# Editing an antibody Fv against a bacterial CMP/dCMP deaminase

The target is a bacterial zinc-binding protein of the CMP/dCMP deaminase family. The site combines its N-terminal helix with nearby loops and strands.

Target sequence: MQHTQLYKKAQALTNTRTLTPECVVGEVGCALQTDRGNMYVGTSIDAACGIGFCAEQSAIASMVAGGESRITAIVAVDSNGNIVPPCGRCREMIYQVNHDNIDTEVMLAEDRMIKLADLLPERWQAIR

Starting Fv: VH: EVQLVESGGGLVQPGGSLRLSCAASGFTFKFPAMSWVRQAPGKGLEWVATIFKVGGEKYYLDSVKGRFTISRDSSKNTLYLQMNSLRAEDTAVYYCAPWPGKDSGYWGQGTLVTVSS VL: DIQMTQSPSSLSASVGDRVTITCKASQNIEKFLAWYQQKPGKAPKTLIYLASNLQTGVPSRFSGSGSGTDFTLTISSLQPEDFATYFCLQDYSNPETFGQGTKVEIK

Here is the predicted structure of the unmutated complex.
Amino acid sequence: MQHTQLYKKAQALTNTRTLTPECVVGEVGCALQTDRGNMYVGTSIDAACGIGFCAEQSAIASMVAGGESRITAIVAVDSNGNIVPPCGRCREMIYQVNHDNIDTEVMLAEDRMIKLADLLPERWQAIR
Amino acid sequence: EVQLVESGGGLVQPGGSLRLSCAASGFTFKFPAMSWVRQAPGKGLEWVATIFKVGGEKYYLDSVKGRFTISRDSSKNTLYLQMNSLRAEDTAVYYCAPWPGKDSGYWGQGTLVTVSS
Amino acid sequence: DIQMTQSPSSLSASVGDRVTITCKASQNIEKFLAWYQQKPGKAPKTLIYLASNLQTGVPSRFSGSGSGTDFTLTISSLQPEDFATYFCLQDYSNPETFGQGTKVEIK
Repeated sequence: MQHTQLYKKAQALTNTRTLTPECVVGEVGCALQTDRGNMYVGTSIDAACGIGFCAEQSAIASMVAGGESRITAIVAVDSNGNIVPPCGRCREMIYQVNHDNIDTEVMLAEDRMIKLADLLPERWQAIR
Repeated sequence: EVQLVESGGGLVQPGGSLRLSCAASGFTFKFPAMSWVRQAPGKGLEWVATIFKVGGEKYYLDSVKGRFTISRDSSKNTLYLQMNSLRAEDTAVYYCAPWPGKDSGYWGQGTLVTVSS
Repeated sequence: DIQMTQSPSSLSASVGDRVTITCKASQNIEKFLAWYQQKPGKAPKTLIYLASNLQTGVPSRFSGSGSGTDFTLTISSLQPEDFATYFCLQDYSNPETFGQGTKVEIK
């Protein structure tokens, strides 16, 4: 996988828009690649009443609709072009859809790829 | 304010070498990719090389592959282009620029490379 | 390699005119197209990225549209500082390629 293509696909999903006063979309874009080489993308939805979701959750939903669950690499990019680390909910969701995703390469700041294992080290599933 | 400043150009004979530098000032070098683009006198723009910071991936125009090497030094906020085995057709103003994206609106002023006998 | 063809190669216009420049890709490049402005003796500067996103500090009279193979840069009301050469760039695949340029001159 060329990391440049993963980044470009995520960046292309940024397009901040206010849909309604309580719903803003497009502040973050996400792209992921599966073990079959397919790419899935998603954008963020910020919505009132706690019903919004991260770009990663959107991309993961697209992946599972496509019948896949093993993520080899993932990146999120904000509307300024910065790589954004996944929030805790998104780290948990990556793991829950397939436990082999503990080896998922997460693109973090600038020159780092890091495994999900290092971002989710004390997983509740493993202990109790 | 972001500034990009190219240097290292000059007059060189065919077969010679030059090393171009592009220094970023006013911020830590944060763009995900940086490129060299050249413009021969009176001609259009031609992409030369790109370096992507994650994984250190590098891409080159076919005519410069094996002769030019793009690199970066994050600790010095500097992009480089090592140009070996220079040819007359490499004569151009060389610009450094980030990939098109938000906050990437300015290029450096360029540095002239002239390759002639 | 992806060929980028700009039209027209040059045009003459007056202050206040609406100017349209097109860029056609030889194959689908999705939205991975940028527009640049270059004044004589100066470095280029980015106007538009990802086909339609206005670069920070670029006046709103500039706009970009298109996807796939056909892209347009529009200047809604030409100003004296807009007389320049305009280039498109695809960065969809390597090698990245520029259009040949469109020179916008004062009438």

Numbering is sequential along each chain, and residues not marked heavy-chain or light-chain belong to the target. All structures and all verdicts on binding come from computation, not experiment. Each candidate is built on and compared with the working design, the best so far.

## Heavy-chain Phe29 to Asp, Pro32 to Lys, Val54 to Ile; light-chain Asp91 to Asn

This candidate is computed to be strongly unfavorable. In the starting design, heavy-chain Pro32 (CDR-H1) rests on Tyr7, heavy-chain Val54 (CDR-H2) covers Met107 and Met113, and the light-chain Asp91 backbone (CDR-L3) hydrogen-bonds to Lys8. The new charges may suit CDR-H1 poorly, but no reliable pose emerges to show this.

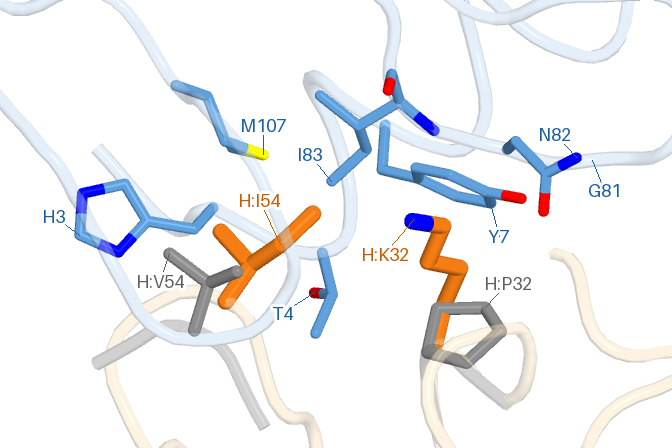
Heavy-chain Val54 to Ile and Pro32 to Lys, overlaid on the earlier pose near Tyr7 and Met107, with old side chains gray, new ones orange and target residues blue. Here and below, any dashes link polar atoms that lie close in one sampled model; the discussion ignores those that don't recur across predictions.

## Heavy-chain Pro32 to Leu, Lys53 to Ile, Gly55 to Ala, Lys102 to Thr

The modelled interaction gets much weaker. Heavy-chain Lys53 forms a salt bridge with Glu110, and heavy-chain Lys102 (CDR-H3) hydrogen-bonds to Asn80. Removing both long, charged side chains may be costly, though the candidate's placement is too uncertain to tell.

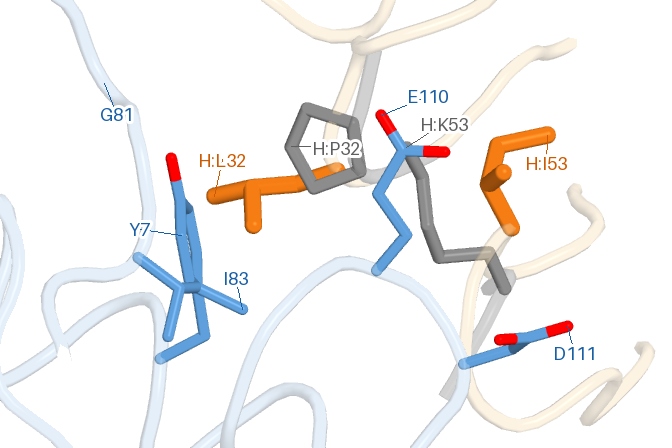
Heavy-chain Pro32 to Leu and Lys53 to Ile, overlaid on the earlier pose near Tyr7 and Glu110.

## Heavy-chain Phe52 to Asn, Val54 to Met; light-chain Glu30 to Tyr, Leu50 to Phe

Affinity is expected to fall sharply, and no dependable pose remains. The edits remove the heavy-chain Phe52 ring, which lies against His3, Thr4 and Tyr7, and the charge that pairs light-chain Glu30 (CDR-L1) with Lys9. Either loss could matter.

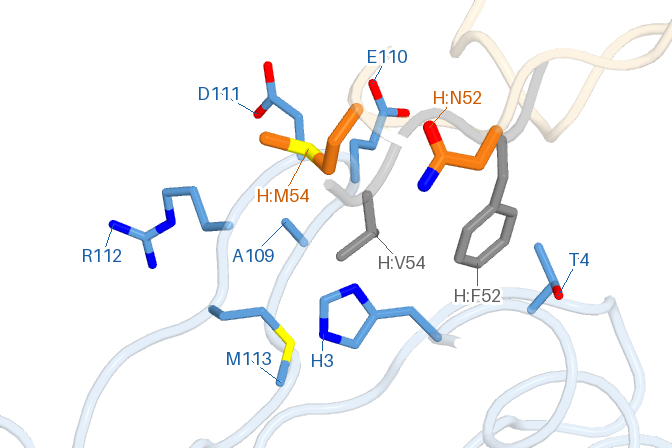
Heavy-chain Val54 to Met and Phe52 to Asn, overlaid on the earlier pose near His3, Thr4 and Met113.

## Heavy-chain Phe52 to Gln, Trp99 to Asp, Pro100 to Ser, Lys102 to Gln

Computation rates this set highly unfavorable. Heavy-chain Trp99 (CDR-H3) lies across Thr4, Tyr7 and Lys8, sharing the helix face with heavy-chain Phe52. Smaller polar replacements probably leave that face poorly covered, although the model cannot place the candidate with confidence.

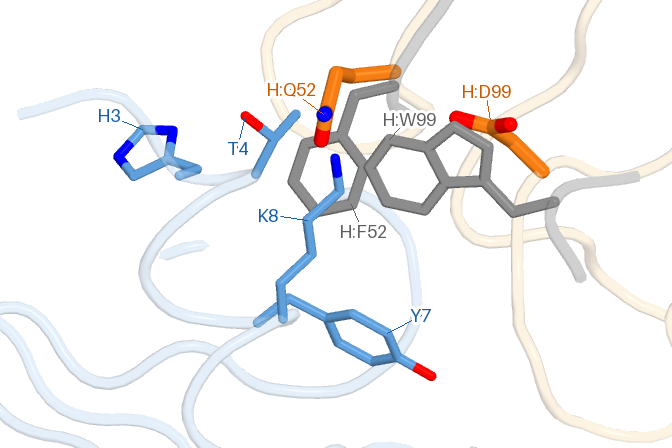
Heavy-chain Phe52 to Gln and Trp99 to Asp, overlaid on the earlier pose near Thr4, Tyr7 and Lys8.

## Heavy-chain Tyr59 to Leu

This edit is expected to reduce affinity. The CDR-H2 tyrosine hydrogen-bonds to Gln2 and leans on Gln2 and Thr4. Leucine has neither ring nor hydroxyl and gives no trustworthy pose, suggesting that one or both help seat the Fv.

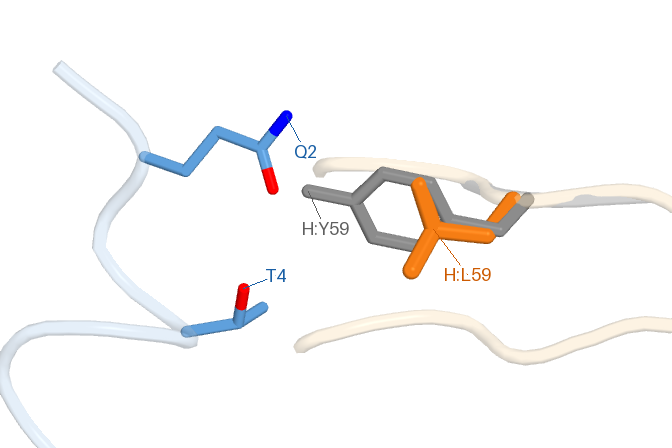
Heavy-chain Tyr59 to Leu beside Gln2 and Thr4.

## Heavy-chain Phe52 to Thr, Tyr59 to Gln; light-chain Glu30 to Gln, Leu50 to Tyr

Modelled binding weakens greatly, leaving the pose unresolved. Two aromatic rings and the charge facing Lys9 go together, while a bulkier residue replaces light-chain Leu50 (CDR-L2), which touches Gln11 and Ala12. Their effects cannot be separated.

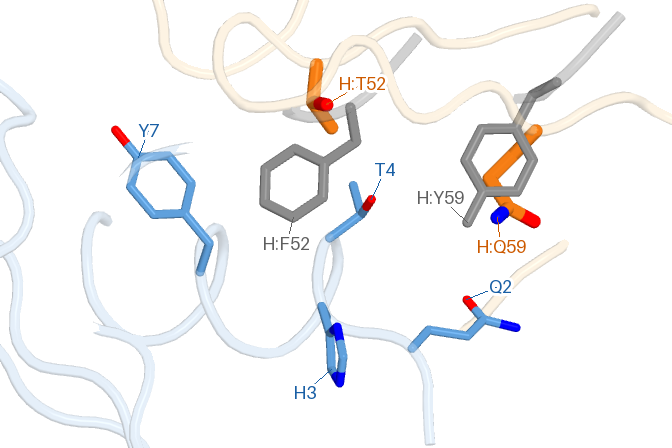
Heavy-chain Phe52 to Thr and Tyr59 to Gln near Gln2, Thr4 and Tyr7.

## Heavy-chain Gly55 to Asn, Glu57 to His, Lys102 to Ile; light-chain Phe32 to Ala

A large drop in affinity is predicted. Heavy-chain Glu57 hydrogen-bonds to the His3 backbone, and light-chain Phe32 covers Lys8 and Ala12. Alanine offers little cover, and isoleucine cannot reproduce the lysine's bond to Asn80. These explanations are tentative without a credible pose.

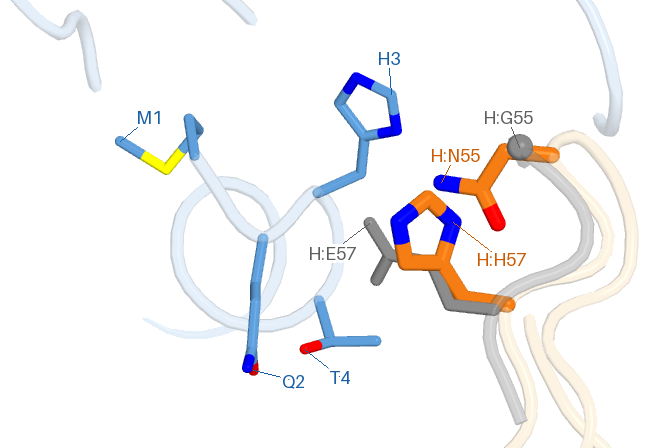
Heavy-chain Glu57 to His and Gly55 to Asn, overlaid on the earlier pose near Gln2 and His3.

## Heavy-chain Pro32 to Tyr; light-chain Asp91 to Tyr

The pair is computed to be very unfavorable. Large, rigid rings replace compact residues beside Tyr7 and Lys8. Crowding is plausible, but the uncertain pose cannot confirm it.

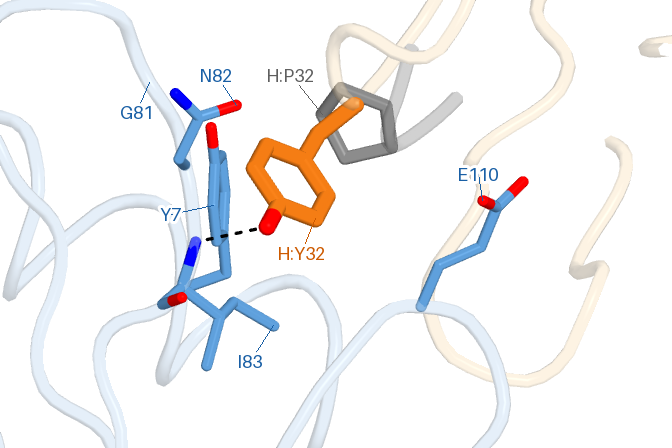
Heavy-chain Pro32 to Tyr near Tyr7, Ile83 and Glu110.

## Heavy-chain Phe52 to Leu, Tyr59 to Phe

The modelled interaction becomes far weaker, with no firm placement. Both replacements are hydrophobic, but one gives up a flat ring against the helix and the other a hydroxyl near Gln2. Hydrophobicity alone seems insufficient here.

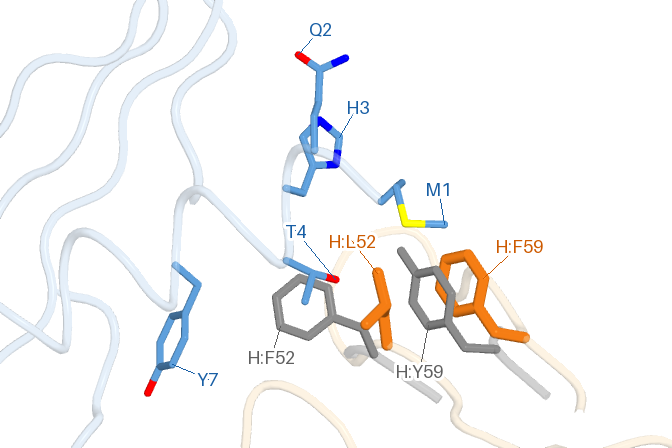
Heavy-chain Phe52 to Leu and Tyr59 to Phe near Gln2, Thr4 and Tyr7.

## Heavy-chain Phe52 to Trp; light-chain Tyr92 to Leu

These edits are expected to enhance affinity. The tryptophan lies on Thr4 and Lys8, where phenylalanine met His3, Thr4 and Tyr7. Light-chain Leu92 keeps the backbone hydrogen bond to Gln5 and adds one to Lys8. Heavy-chain Val54 trades Met113 for Tyr7, and heavy-chain Glu57 moves from His3 to Thr4.

The broader ring may suit the aliphatic stem of Lys8, though neither edit is tested alone. Both enter the working design.

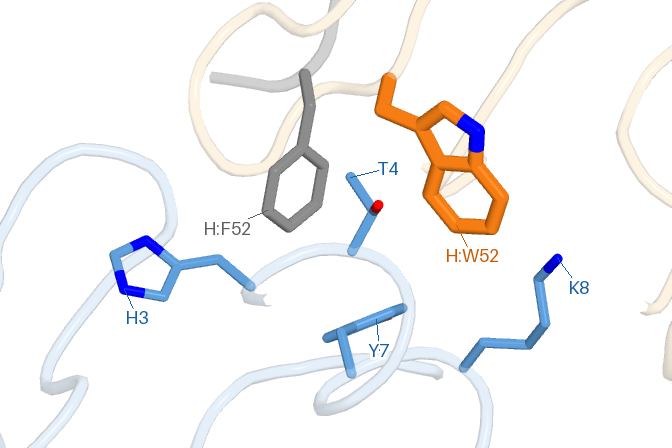
Heavy-chain Phe52 to Trp against His3, Thr4, Tyr7 and Lys8.

## Heavy-chain Pro32 to Met, Val54 to Ile, Gly101 to Thr; light-chain Ser93 to Val

The modelled interaction gets stronger. Heavy-chain Met32 keeps Tyr7 and reaches Ile83 and Glu110, while heavy-chain Ile54 adds Thr4 to the valine's contacts. Heavy-chain Thr101 meets Asn80, and neighboring CDR-H3 residues gain hydrogen bonds to Gln11 and Asn80. Light-chain Val93, like serine, makes no lasting contact.

Fuller packing is a likely explanation, and all four edits carry forward. The same isoleucine appears in the first candidate, so a group's outcome says little about each member.

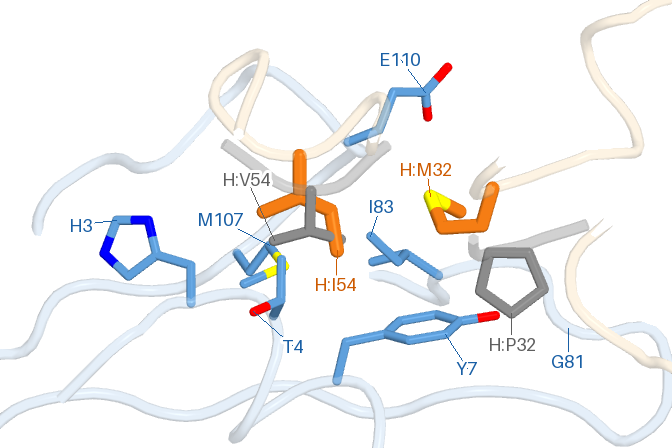
Heavy-chain Val54 to Ile and Pro32 to Met near Thr4, Tyr7, Ile83 and Met107.

## Heavy-chain Met32 to Ala, Trp99 to Tyr; light-chain Glu30 to Tyr, Asp91 to Ile

This combination is expected to reduce affinity severely. Alanine lacks methionine's reach, tyrosine replaces the tryptophan that engages Lys8 and Gln11, and the charge opposite Lys9 disappears. With no convincing pose, the cause stays open.

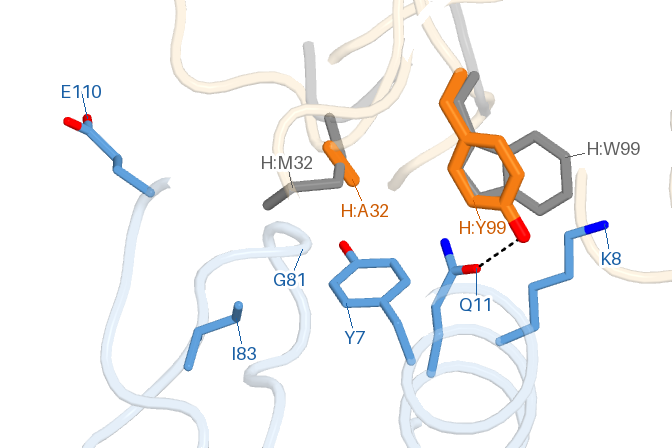
Heavy-chain Trp99 to Tyr and Met32 to Ala near Tyr7, Lys8, Gln11 and Ile83.

## Heavy-chain Gly55 to Phe

This edit is computed to be favorable. Glycine only grazes Glu110, whereas phenylalanine settles against His3, Asp111, Arg112 and Met113 and forms a backbone-to-backbone hydrogen bond with Glu110. Heavy-chain Glu57 switches its hydrogen bond from Thr4 to His3, and heavy-chain Met32 lets go of Ile83 and Glu110.

The ring apparently covers enough unused surface to outweigh those losses. It joins the working design.

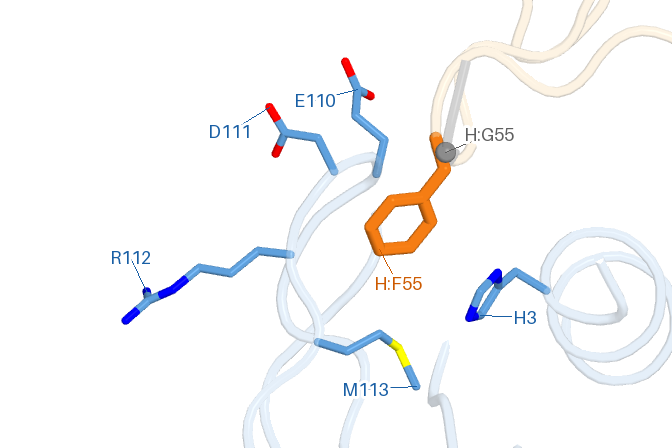
Heavy-chain Gly55 to Phe among His3, Glu110, Asp111, Arg112 and Met113.

## Heavy-chain Met32 to Pro, Ile54 to Val, Phe55 to Arg; light-chain Leu92 to Tyr

The modelled interaction gets substantially weaker. Heavy-chain Arg55 hydrogen-bonds to His3 but leaves the Asp111 to Met113 stretch. The other edits restore starting residues: proline still touches Tyr7, valine loses Thr4 and Tyr7 while taking over the Glu110 backbone bond, and tyrosine drops the bond to Lys8. New CDR-H3 bonds to Gln11 evidently do not compensate.

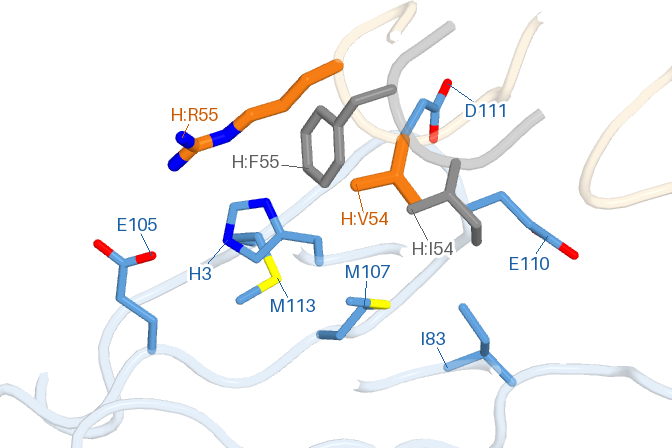
Heavy-chain Ile54 to Val and Phe55 to Arg near His3, Met107, Glu110 and Met113.

## Heavy-chain Phe55 to His

Histidine is expected to lower affinity. It touches and hydrogen-bonds to His3 but gives up Asp111, Arg112, Met113 and the Glu110 backbone bond. Heavy-chain Ile54 also loses Met107, although heavy-chain Met32 regains Ile83 and Glu110. This isolated edit suggests that broad nonpolar coverage is worth more here than a polar bond to His3.

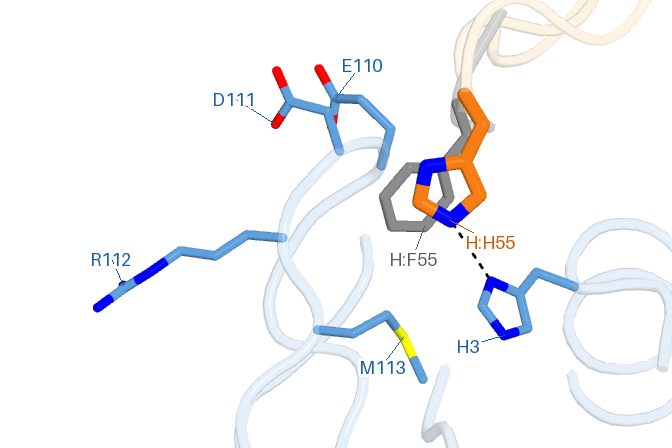
Heavy-chain Phe55 to His near His3, Glu110 and Met113.

## Heavy-chain Phe55 to Gly, Gly56 to Asn, Trp99 to Tyr; light-chain Glu30 to Asp

The candidate is computed to be markedly unfavorable. Neither heavy-chain Gly55 nor Asn56 holds a target contact, and heavy-chain Tyr99 keeps Lys8 but loses Gln11. Light-chain Asp30 preserves the Lys9 salt bridge, while hydrogen bonds to His3, Asn80 and Lys8 disappear elsewhere. Losing the phenylalanine probably accounts for part of the decline.

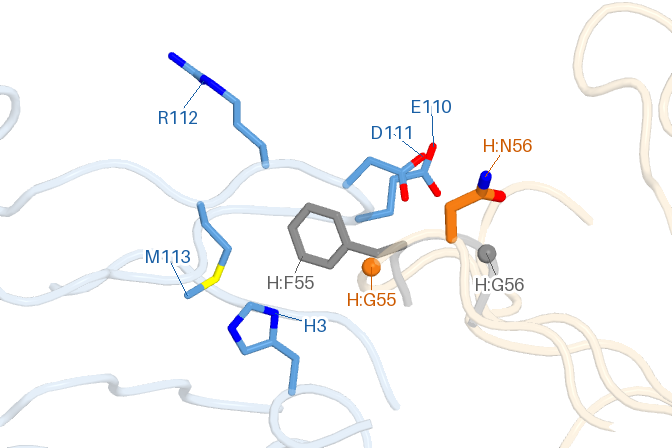
Heavy-chain Phe55 to Gly and Gly56 to Asn near His3, Glu110 and Met113.

## The final design

The best design carries heavy-chain Met32, Trp52, Ile54, Phe55 and Thr101 with light-chain Leu92 and Val93. It is predicted to bind far better than the start, with a confidently modelled interface.

Final Fv: VH: EVQLVESGGGLVQPGGSLRLSCAASGFTFKFMAMSWVRQAPGKGLEWVATIWKIFGEKYYLDSVKGRFTISRDSSKNTLYLQMNSLRAEDTAVYYCAPWPTKDSGYWGQGTLVTVSS VL: DIQMTQSPSSLSASVGDRVTITCKASQNIEKFLAWYQQKPGKAPKTLIYLASNLQTGVPSRFSGSGSGTDFTLTISSLQPEDFATYFCLQDLVNPETFGQGTKVEIK

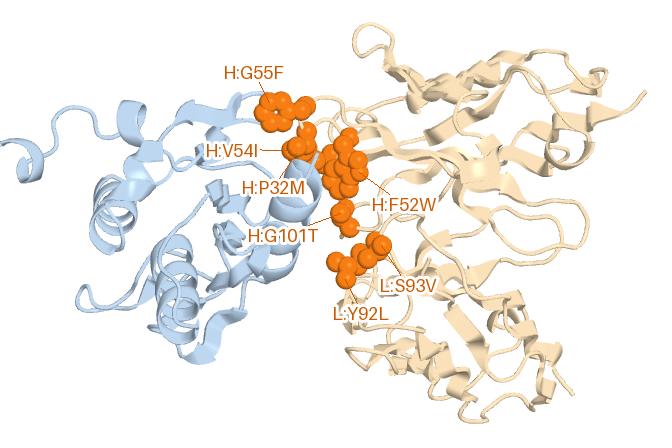
The final complex, with the target pale blue, the binder pale orange and side chains that differ from the start as orange spheres.

## What this target wants from a binder

The predictions favor broad packing on the helix around Thr4, Tyr7 and Lys8, supplied by heavy-chain Trp52 and Trp99 and flanked by hydrophobic heavy-chain Met32 and Ile54. Light-chain Phe32 and Leu50 extend the cover to Ala12. Single edits support a nonpolar ring at heavy-chain 55, between His3 and Met113, and tyrosine over leucine at heavy-chain 59.

The favored polar contacts, none tested alone, are an acid at light-chain 30 facing Lys9, heavy-chain Glu57 at His3, heavy-chain Lys102 at Ser79 and Asn80, and backbone bonds from light-chain 91 and 92 to the helix.

The predictions argue against glycine or histidine at heavy-chain 55. More tentatively, since the evidence comes from grouped edits, they disfavor arginine there, non-aromatic residues at heavy-chain 52, smaller residues at heavy-chain 99 and removal of the charge facing Lys9.